Reshaping a nanobody against a Fido domain protein

The starting design is a 124-residue nanobody that sits across a short loop and the neighboring strands and helices of its target, a Fido domain-containing protein from Bacillales. Every structure here is predicted, and every binding outcome is inferred from those predictions, not measured.

Target: MKKLSKELAFVINQRMIADYSPGEMVGVKEMGLLESAIERPFQTMFGDPLYPNVFDKATALFESIAKNHVFFNGNKRTALGCVMYFLYINDQKCVLPADVAADLVVDFVTKKKSFADVVELLKKNSVYVGN

Starting nanobody: QWQLVESGGGLVQAGGSLRLSCTASGRISSDTVMGWYRQTAGNEREWVAYILFGDSTLYADSVKGRFTISRDNAKNTVYLQMNSLKPEDTAVYYCAAYNIENYFILTPKNADSWGQGTPVTVSS

Predicted complex (target, then binder):
């Protein structure tokens, strides 16, 4: 299973700023937090994955970026973009209407949606696209 | 690039039903993402329903339980069955299609194709 690269995360942040908040500073504010966010999905305990499936991994990535100040700006939208690309490089195409995606971010940050709720939403709205 | 043609709009009394159709000029499949939007005067287009992979469906809260999106791939057609219509459902209804290779988030501005719209009026 493939990790999201730091370079791709930066490009996603750049794109989210350009599309939704032009003029805000682009880039990684805390490189250590970005590195930690990218690695978290692959953490193990006693040899067992803490995030066993791709949707659990994607949700861990989302949480780390959405709830921390990884980037100077656009952390919530960048977290969503990172989830979508992480799923895609791992053969899962997830699509969401804009309003559903916006509600997901807000609901998760405000604890209206749990980690498990996010996993289910991503899983429900994805299709396998691998060979 | 699909050409999309909506039909089925008209005047209906509150509590009534209408079935909208959207026929595509090109092939659609279970992997084609299509949706319905609606627009009232002076407002932006708002999403109504999407049909996603394998007939997975999403609905706006305002229509959930009353509207049903479906498709017939043999006819290259997507349907919107609208039941229990209310005056606030009055709008021009638009069909949209998406080339999902380029997008993960579905918005009006990133739709690849639009129909010309079919007006729906719900009288009280």
């Amino acid at each position: 299973m493939k990790k999201l690269s730091k370079e791709l995360a930066f490009v996603i942040n750049q794109r989210m700023i350009a599309d939704y908040s032009p003029g805000e500073m682009v880039g990684v504010k805390e490189m250590g937090l970005l590195e930690s966010a990218i690695e978290r999905p692959f953490q193990t305990m006693f040899g067992d994955p803490l995030y066993p499936n791709v949707f659990d991994k994607a949700t861990a990535l989302f949480e780390s970026i959405a709830k921390n100040h990884v980037f100077f700006n656009g952390n919530k939208r960048t977290a969503l973009g990172c989830v979508m690309y992480f799923l895609y490089i791992n053969d899962q195409k997830c699509v969401l209407p804009a309003d559903v995606a916006a509600d997901l971010v807000v609901d998760f940050v405000t604890k209206k949606k749990s980690f498990a709720d996010v996993v289910e939403l991503l899983k429900k709205n994805s299709v396998y696209v691998g060979n | 690039q699909w050409q999309l043609v909506e039909s089925g709009g008209g005047l209906v009394q509150a509590g009534g039903s209408l079935r909208l159709s959207c026929t595509a000029s090109g092939r659609i499949s279970s992997d084609t993402v299509m949706g319905w939007y609606r627009q009232t005067a002076g407002n932006e287009r708002e999403w109504v329903a999407y049909i996603l992979f394998g007939d997975s469906t999403l609905y706006a809260d305002s229509v959930k339980g009353r509207f049903t999106i479906s498709r017939d791939n043999a006819k290259n057609t997507v349907y919107l069955q609208m039941n229990s219509l209310k005056p606030e459902d009055t709008a021009v209804y638009y069909c949209a299609a998406y080339n999902i290779e380029n997008y993960f988030i579905l918005t009006p501005k990133n739709a690849d194709s639009w129909g010309q719209g079919t007006p729906v009026t719900v009288s009280s």

Numbering is sequential along each chain. In the binder's CDR3, Phe104 and Leu106 form backbone hydrogen bonds with the target loop around Leu96. CDR2 covers target Val95 and Pro97, while framework Trp47 rests against target Pro97, Asp99 and Val100. Each variant is built on the best design so far, called the reference, and compared with it.

Binder Phe104 lies against target Met84, Tyr85, Tyr88 and Lys93. What follows from changing phenylalanine 104 to glutamate? Computed binding goes down, and no reliable pose emerges. A charged carboxylate is probably a poor substitute for a ring among these largely nonpolar neighbors.

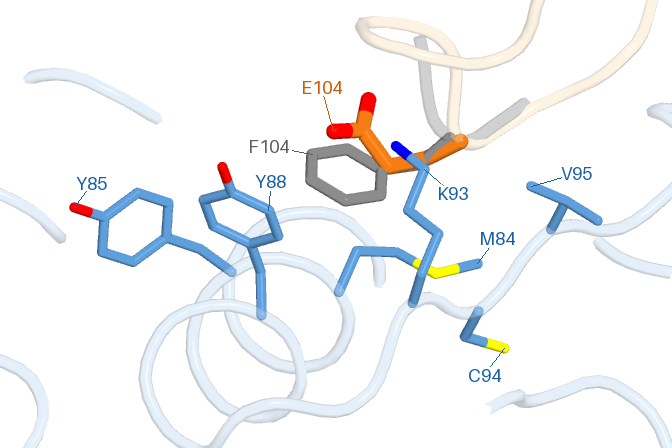
Phenylalanine 104 to glutamate, with the old side chain gray, the new one orange, and target residues including Met84, Tyr85 and Tyr88 blue. The close-ups each come from a single predicted structure, whose polar contacts are dashed; the discussion ignores those that don't recur across predictions.

Binder Leu52 touches target Val95, and Leu106 touches Val95, Leu96 and Pro97. What about leucine 52 to phenylalanine with leucine 106 to valine? The pair lowers computed binding and leaves the nanobody's placement uncertain. Both positions stay hydrophobic, so shape may matter, but neither substitution can be blamed alone.

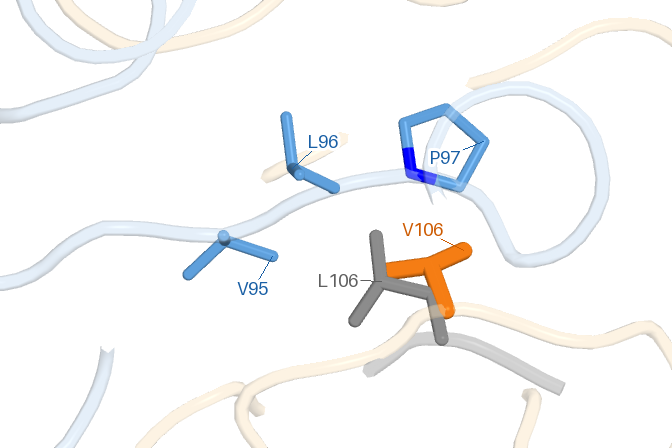
Leucine 106 to valine, beside target Val95, Leu96 and Pro97.

Suppose only that CDR2 neighbor of target Val95 changes: how does leucine 52 to histidine fare? Computed binding goes up, and this variant becomes the reference. Histidine still touches Val95, while binder Phe53 loses contact with target Lys93. These contacts do not explain the gain.

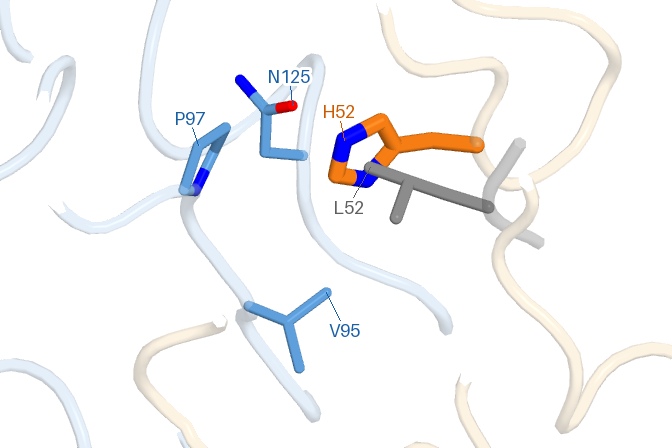
Leucine 52 to histidine, near target Val95, Pro97 and Asn125.

Binder Leu106 now touches target Val95 and bonds through its backbone to Leu96 and Ala98. Does leucine 106 to isoleucine make a difference? Computed binding goes down. Isoleucine keeps those contacts and adds Pro97; binder His52 gains a hydrogen bond to target Asn125, but binder Ile100 stops packing against target Lys93. Branching nearer the backbone may shift CDR3 in this setting.

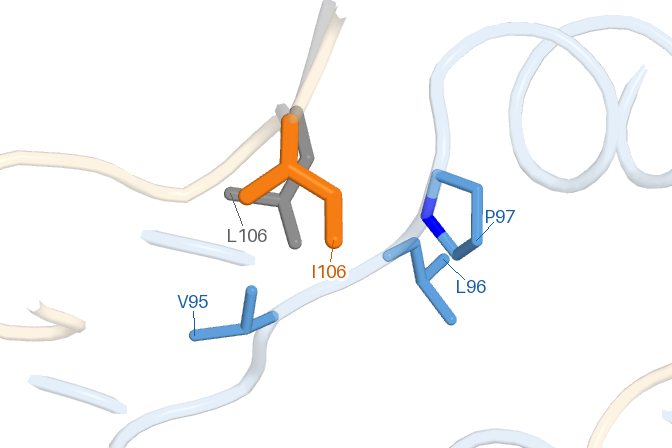
Leucine 106 to isoleucine, beside target Val95, Leu96 and Pro97.

Binder Gly54 has no consistent contact with the target. What does glycine 54 to arginine do? Computed binding stays about level, so the reference stands. Arginine hydrogen-bonds to the backbone of target Ser126, and binder His52 moves from target Val95 to Asn125. The cost of ordering a long side chain may offset the new bond.

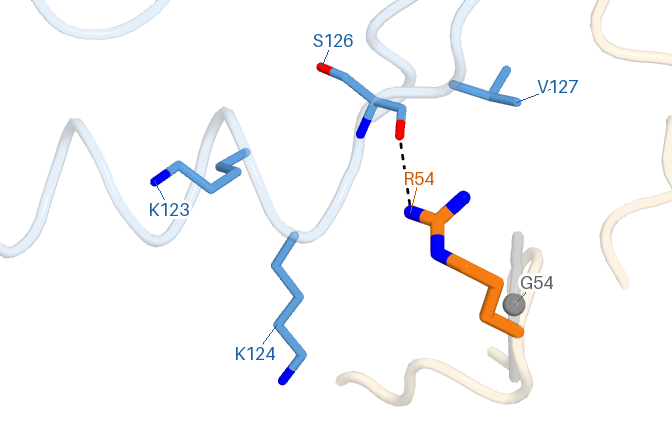
Glycine 54 to arginine, near target Lys123, Lys124, Ser126 and Val127.

Binder Ile105 rests on target Ala98. How does the interface respond to isoleucine 105 to glutamate? Computed binding goes down sharply, with no dependable pose. The likely cause is a charge placed where a nonpolar contact would partly shield it from water.

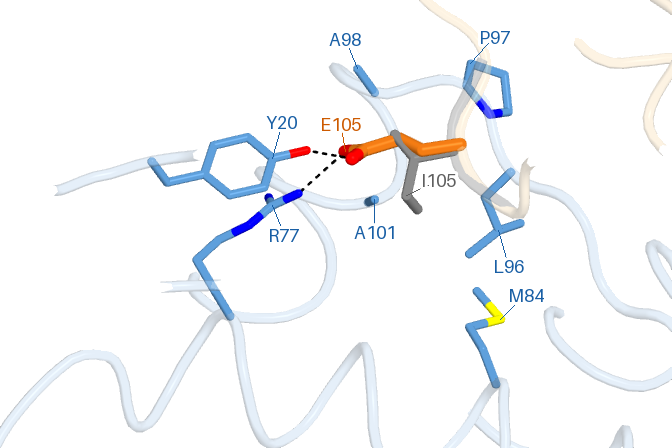
Isoleucine 105 to glutamate, with target residues including Met84, Leu96 and Ala98.

Binder Tyr50 touches target Pro97, Tyr103 bonds through its backbone to target Lys93, and Leu106 lies on target Val95. What comes of combining tyrosine 50 to leucine, tyrosine 103 to phenylalanine and leucine 106 to isoleucine? Computed binding is essentially unchanged, and none is kept. Those contacts survive, Ile106 also packs against target Leu96, and binder His52 leaves Val95 to hydrogen-bond with target Asn125. Since Ile106 alone is unfavorable, its companions seem to compensate.

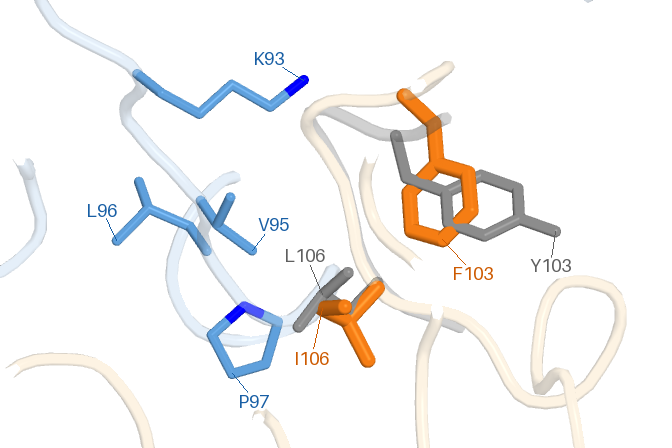
Leucine 106 to isoleucine and tyrosine 103 to phenylalanine, with target Lys93, Val95, Leu96 and Pro97.

Binder His52 and Ile100 both touch target Val95, and the backbones of Ile100 and Tyr103 bond to target Lys93. Where do histidine 52 to leucine, isoleucine 100 to leucine and tyrosine 103 to phenylalanine lead? Computed binding goes far down, and the complex cannot be placed with confidence. Undoing the helpful histidine probably contributes, though the three effects are not separated.

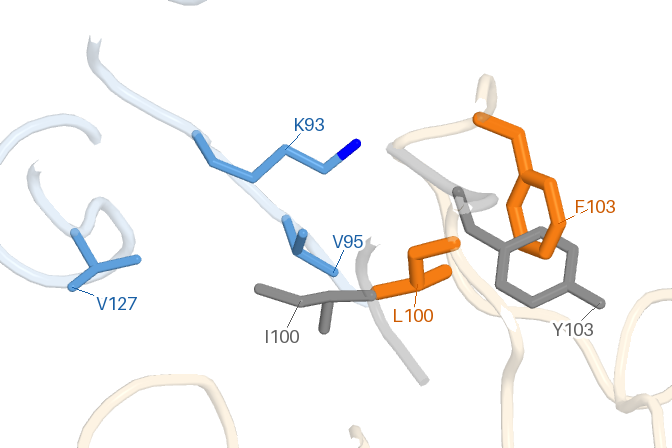
Isoleucine 100 to leucine and tyrosine 103 to phenylalanine, with target Lys93, Val95 and Val127.

Binder His52 and Leu106 share target Val95, while the backbone of Thr57 bonds to target Lys124. What of histidine 52 to tyrosine, threonine 57 to glutamine and leucine 106 to methionine? Together they bring computed binding down. Tyr52 hydrogen-bonds to target Asn125 and the Val95 backbone, Gln57 keeps its bond, and Met106 spreads over target Val95, Leu96 and Pro97. Binder Phe53 loses Val95, perhaps crowded out, so added contacts need not mean a better fit.

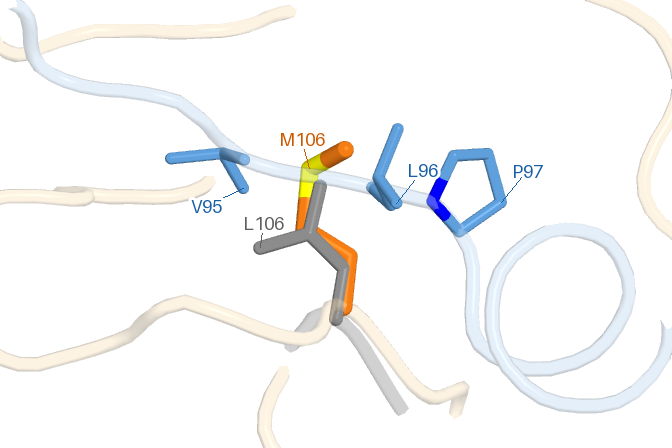
Leucine 106 to methionine, beside target Val95, Leu96 and Pro97.

Binder Val33 grazes target Val95, Phe53 covers target Val95 and Asn125 through Val127, and Phe104 meets target Met84, Tyr85, Tyr88 and Lys93. How do valine 33 to isoleucine, phenylalanine 53 to asparagine and phenylalanine 104 to tyrosine fare? Computed binding goes down. Ile33 settles against Val95, but Asn53 keeps only Val127, and Tyr104 loses both target tyrosines. The lost aromatic packing plausibly outweighs the gain.

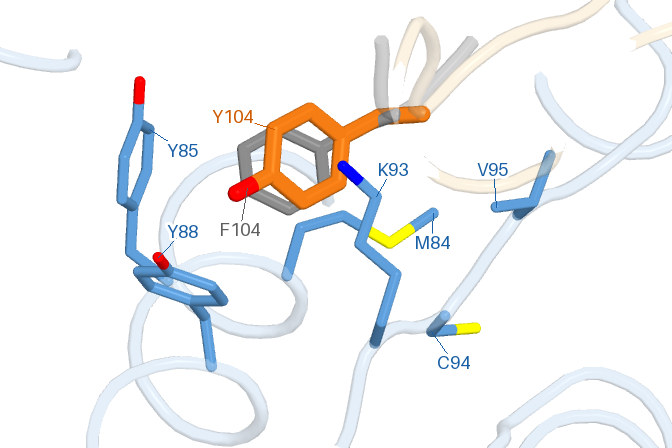
Phenylalanine 104 to tyrosine, with target residues including Met84, Tyr85, Tyr88 and Lys93.

Binder Glu101 makes a backbone hydrogen bond to target Lys93. Does shortening it, glutamate 101 to aspartate, matter? Computed binding hardly moves, and the reference stays. Aspartate only brushes Lys93, and binder His52 loses target Val95, suggesting that neither interaction is essential.

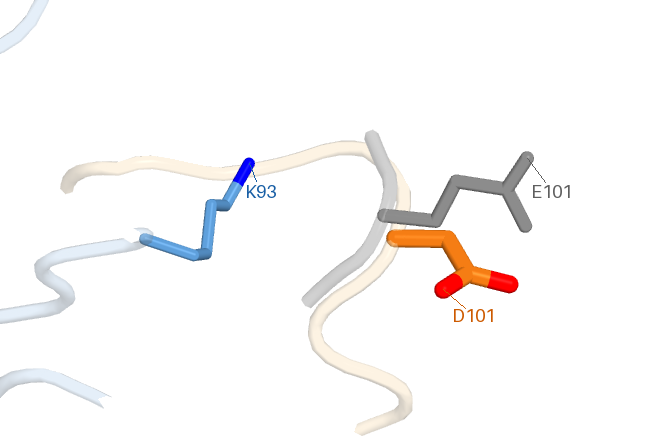
Glutamate 101 to aspartate, beside target Lys93.

Return to binder Tyr50 on target Pro97 and binder Leu106 on target Val95. What happens with tyrosine 50 to leucine and leucine 106 to arginine? There is a large fall in computed binding, and no trustworthy pose. Leu50 is tolerated in an earlier combination, so suspicion falls on arginine's charge beside the nonpolar loop.

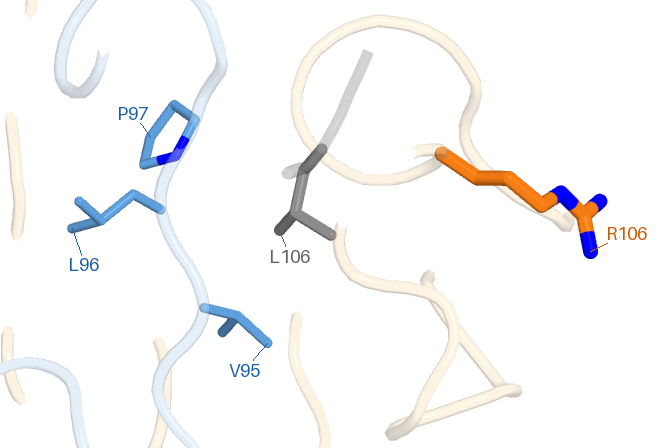
Leucine 106 to arginine, laid onto the earlier design's pose beside target Val95, Leu96 and Pro97.

Binder Ile100 leans on target Lys93 and Val95. What is the effect of isoleucine 100 to valine? Computed binding holds roughly steady, and isoleucine stays. Valine keeps Val95 and the backbone bond to Lys93 but no longer packs against that lysine, so the extra carbon appears to contribute little.

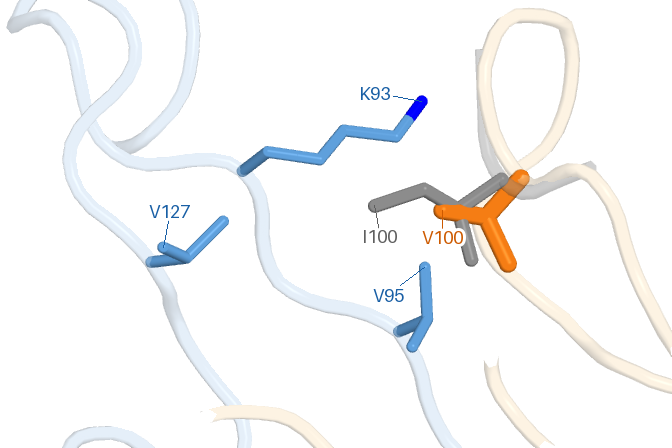
Isoleucine 100 to valine, with target Lys93, Val95 and Val127.

Binder Ser56 hydrogen-bonds to the backbone of target Lys124, Glu101 bonds to target Lys93, and Leu106 lies along the target loop. What results from serine 56 to arginine, glutamate 101 to aspartate and leucine 106 to asparagine? Computed binding goes down steeply, leaving the pose unresolved. Asp101 alone is neutral, which points toward the polar Asn106, the bulky Arg56, or both.

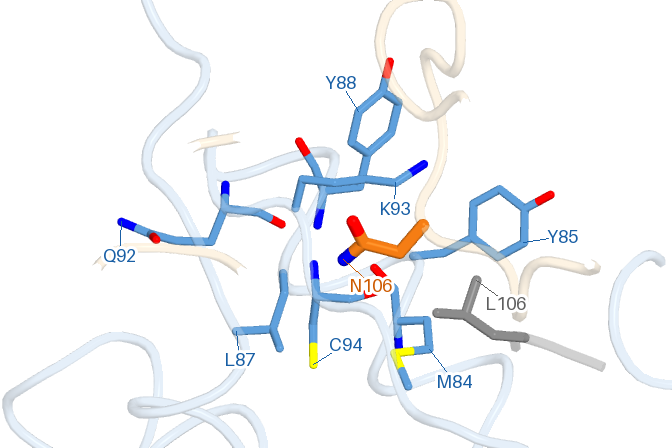
Leucine 106 to asparagine, laid onto the earlier design's pose, with target residues including Met84, Tyr88 and Lys93.

Binder Tyr50 still touches target Pro97, Gly54 has no steady partner, and Leu106 touches target Val95. What do tyrosine 50 to leucine, glycine 54 to arginine and leucine 106 to isoleucine do together? Computed binding goes up by a wide margin, making this the reference. Leu50 and Ile106 keep the old contacts, while Arg54 hydrogen-bonds to the backbones of target Lys124 and Ser126. Binder His52 trades Val95 for packing and a hydrogen bond with target Asn125, and binder Ser56 loses its bond to Lys124. Neither Arg54 nor Ile106 helps alone, so the substitutions seem to cooperate, perhaps because the smaller Leu50 lets CDR2 settle differently.

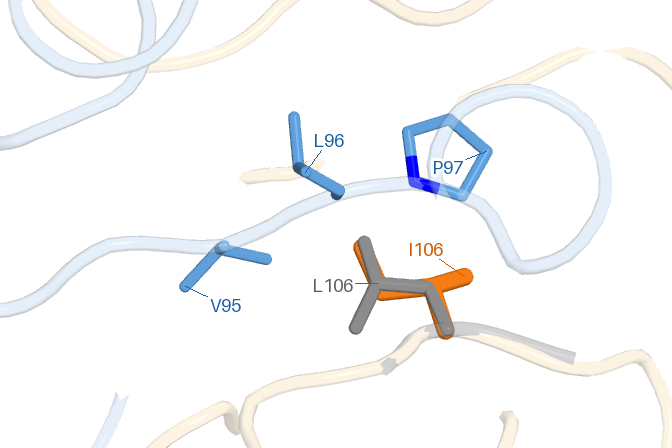
Leucine 106 to isoleucine, with target Val95, Leu96 and Pro97.

In this reference, binder Tyr103 bonds through its backbone to target Lys93, and Ile106 touches target Val95. How about tyrosine 103 to phenylalanine with isoleucine 106 to leucine? Computed binding goes up, and both are kept. Phe103 retains the bond, which needs no hydroxyl, and Leu106 adds packing against target Leu96. That agrees with leucine's earlier advantage over isoleucine, although Phe103 may share the credit.

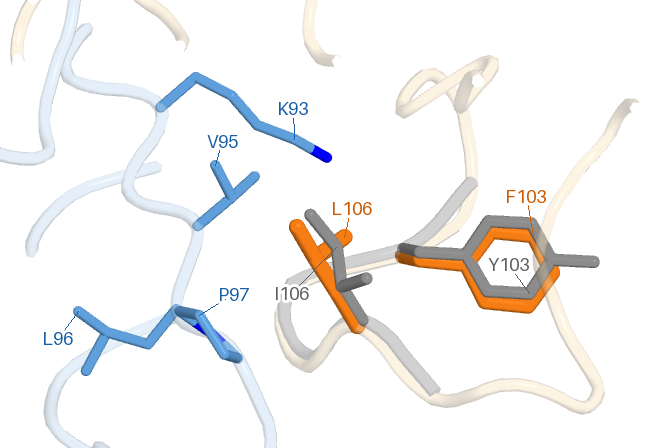
Isoleucine 106 to leucine and tyrosine 103 to phenylalanine, with target Lys93, Val95, Leu96 and Pro97.

This variant is the best overall, with a confidently predicted interface and computed binding far above that of the start. It carries four substitutions: tyrosine 50 to leucine, leucine 52 to histidine, glycine 54 to arginine and tyrosine 103 to phenylalanine.

Final nanobody: QWQLVESGGGLVQAGGSLRLSCTASGRISSDTVMGWYRQTAGNEREWVALIHFRDSTLYADSVKGRFTISRDNAKNTVYLQMNSLKPEDTAVYYCAAYNIENFFILTPKNADSWGQGTPVTVSS

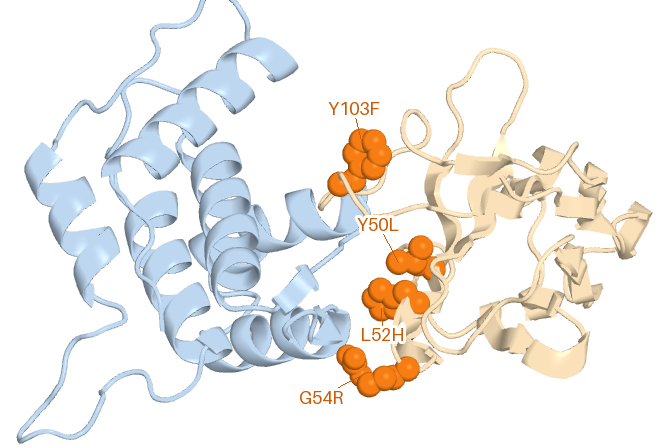
The final complex, with the target pale blue, the binder pale orange and the side chains that differ from the start as orange spheres.

What, then, does this target want from a binder? The predictions favor a CDR3 that bonds through its backbone to target Lys93, Leu96 and Ala98 and surrounds those bonds with nonpolar side chains: phenylalanine at 104 against target Met84, Tyr85 and Tyr88, isoleucine at 105 on Ala98, and preferably leucine at 106 on Val95 and Leu96. Binder positions 100, 101 and 103 accept the conservative changes to valine, aspartate and phenylalanine, respectively.

In CDR2, they favor histidine at 52 facing target Asn125, phenylalanine at 53 spanning Val95 and Val127, and arginine at 54 reaching the backbone of Lys124 and Ser126, accompanied by leucine at 50 on Pro97. They argue against glutamate at binder positions 104 and 105 and, less directly, against charged or polar residues at 106 and against giving up the ring at 53. They also favor judging substitutions in combination, since one that is neutral alone can belong to a much better design.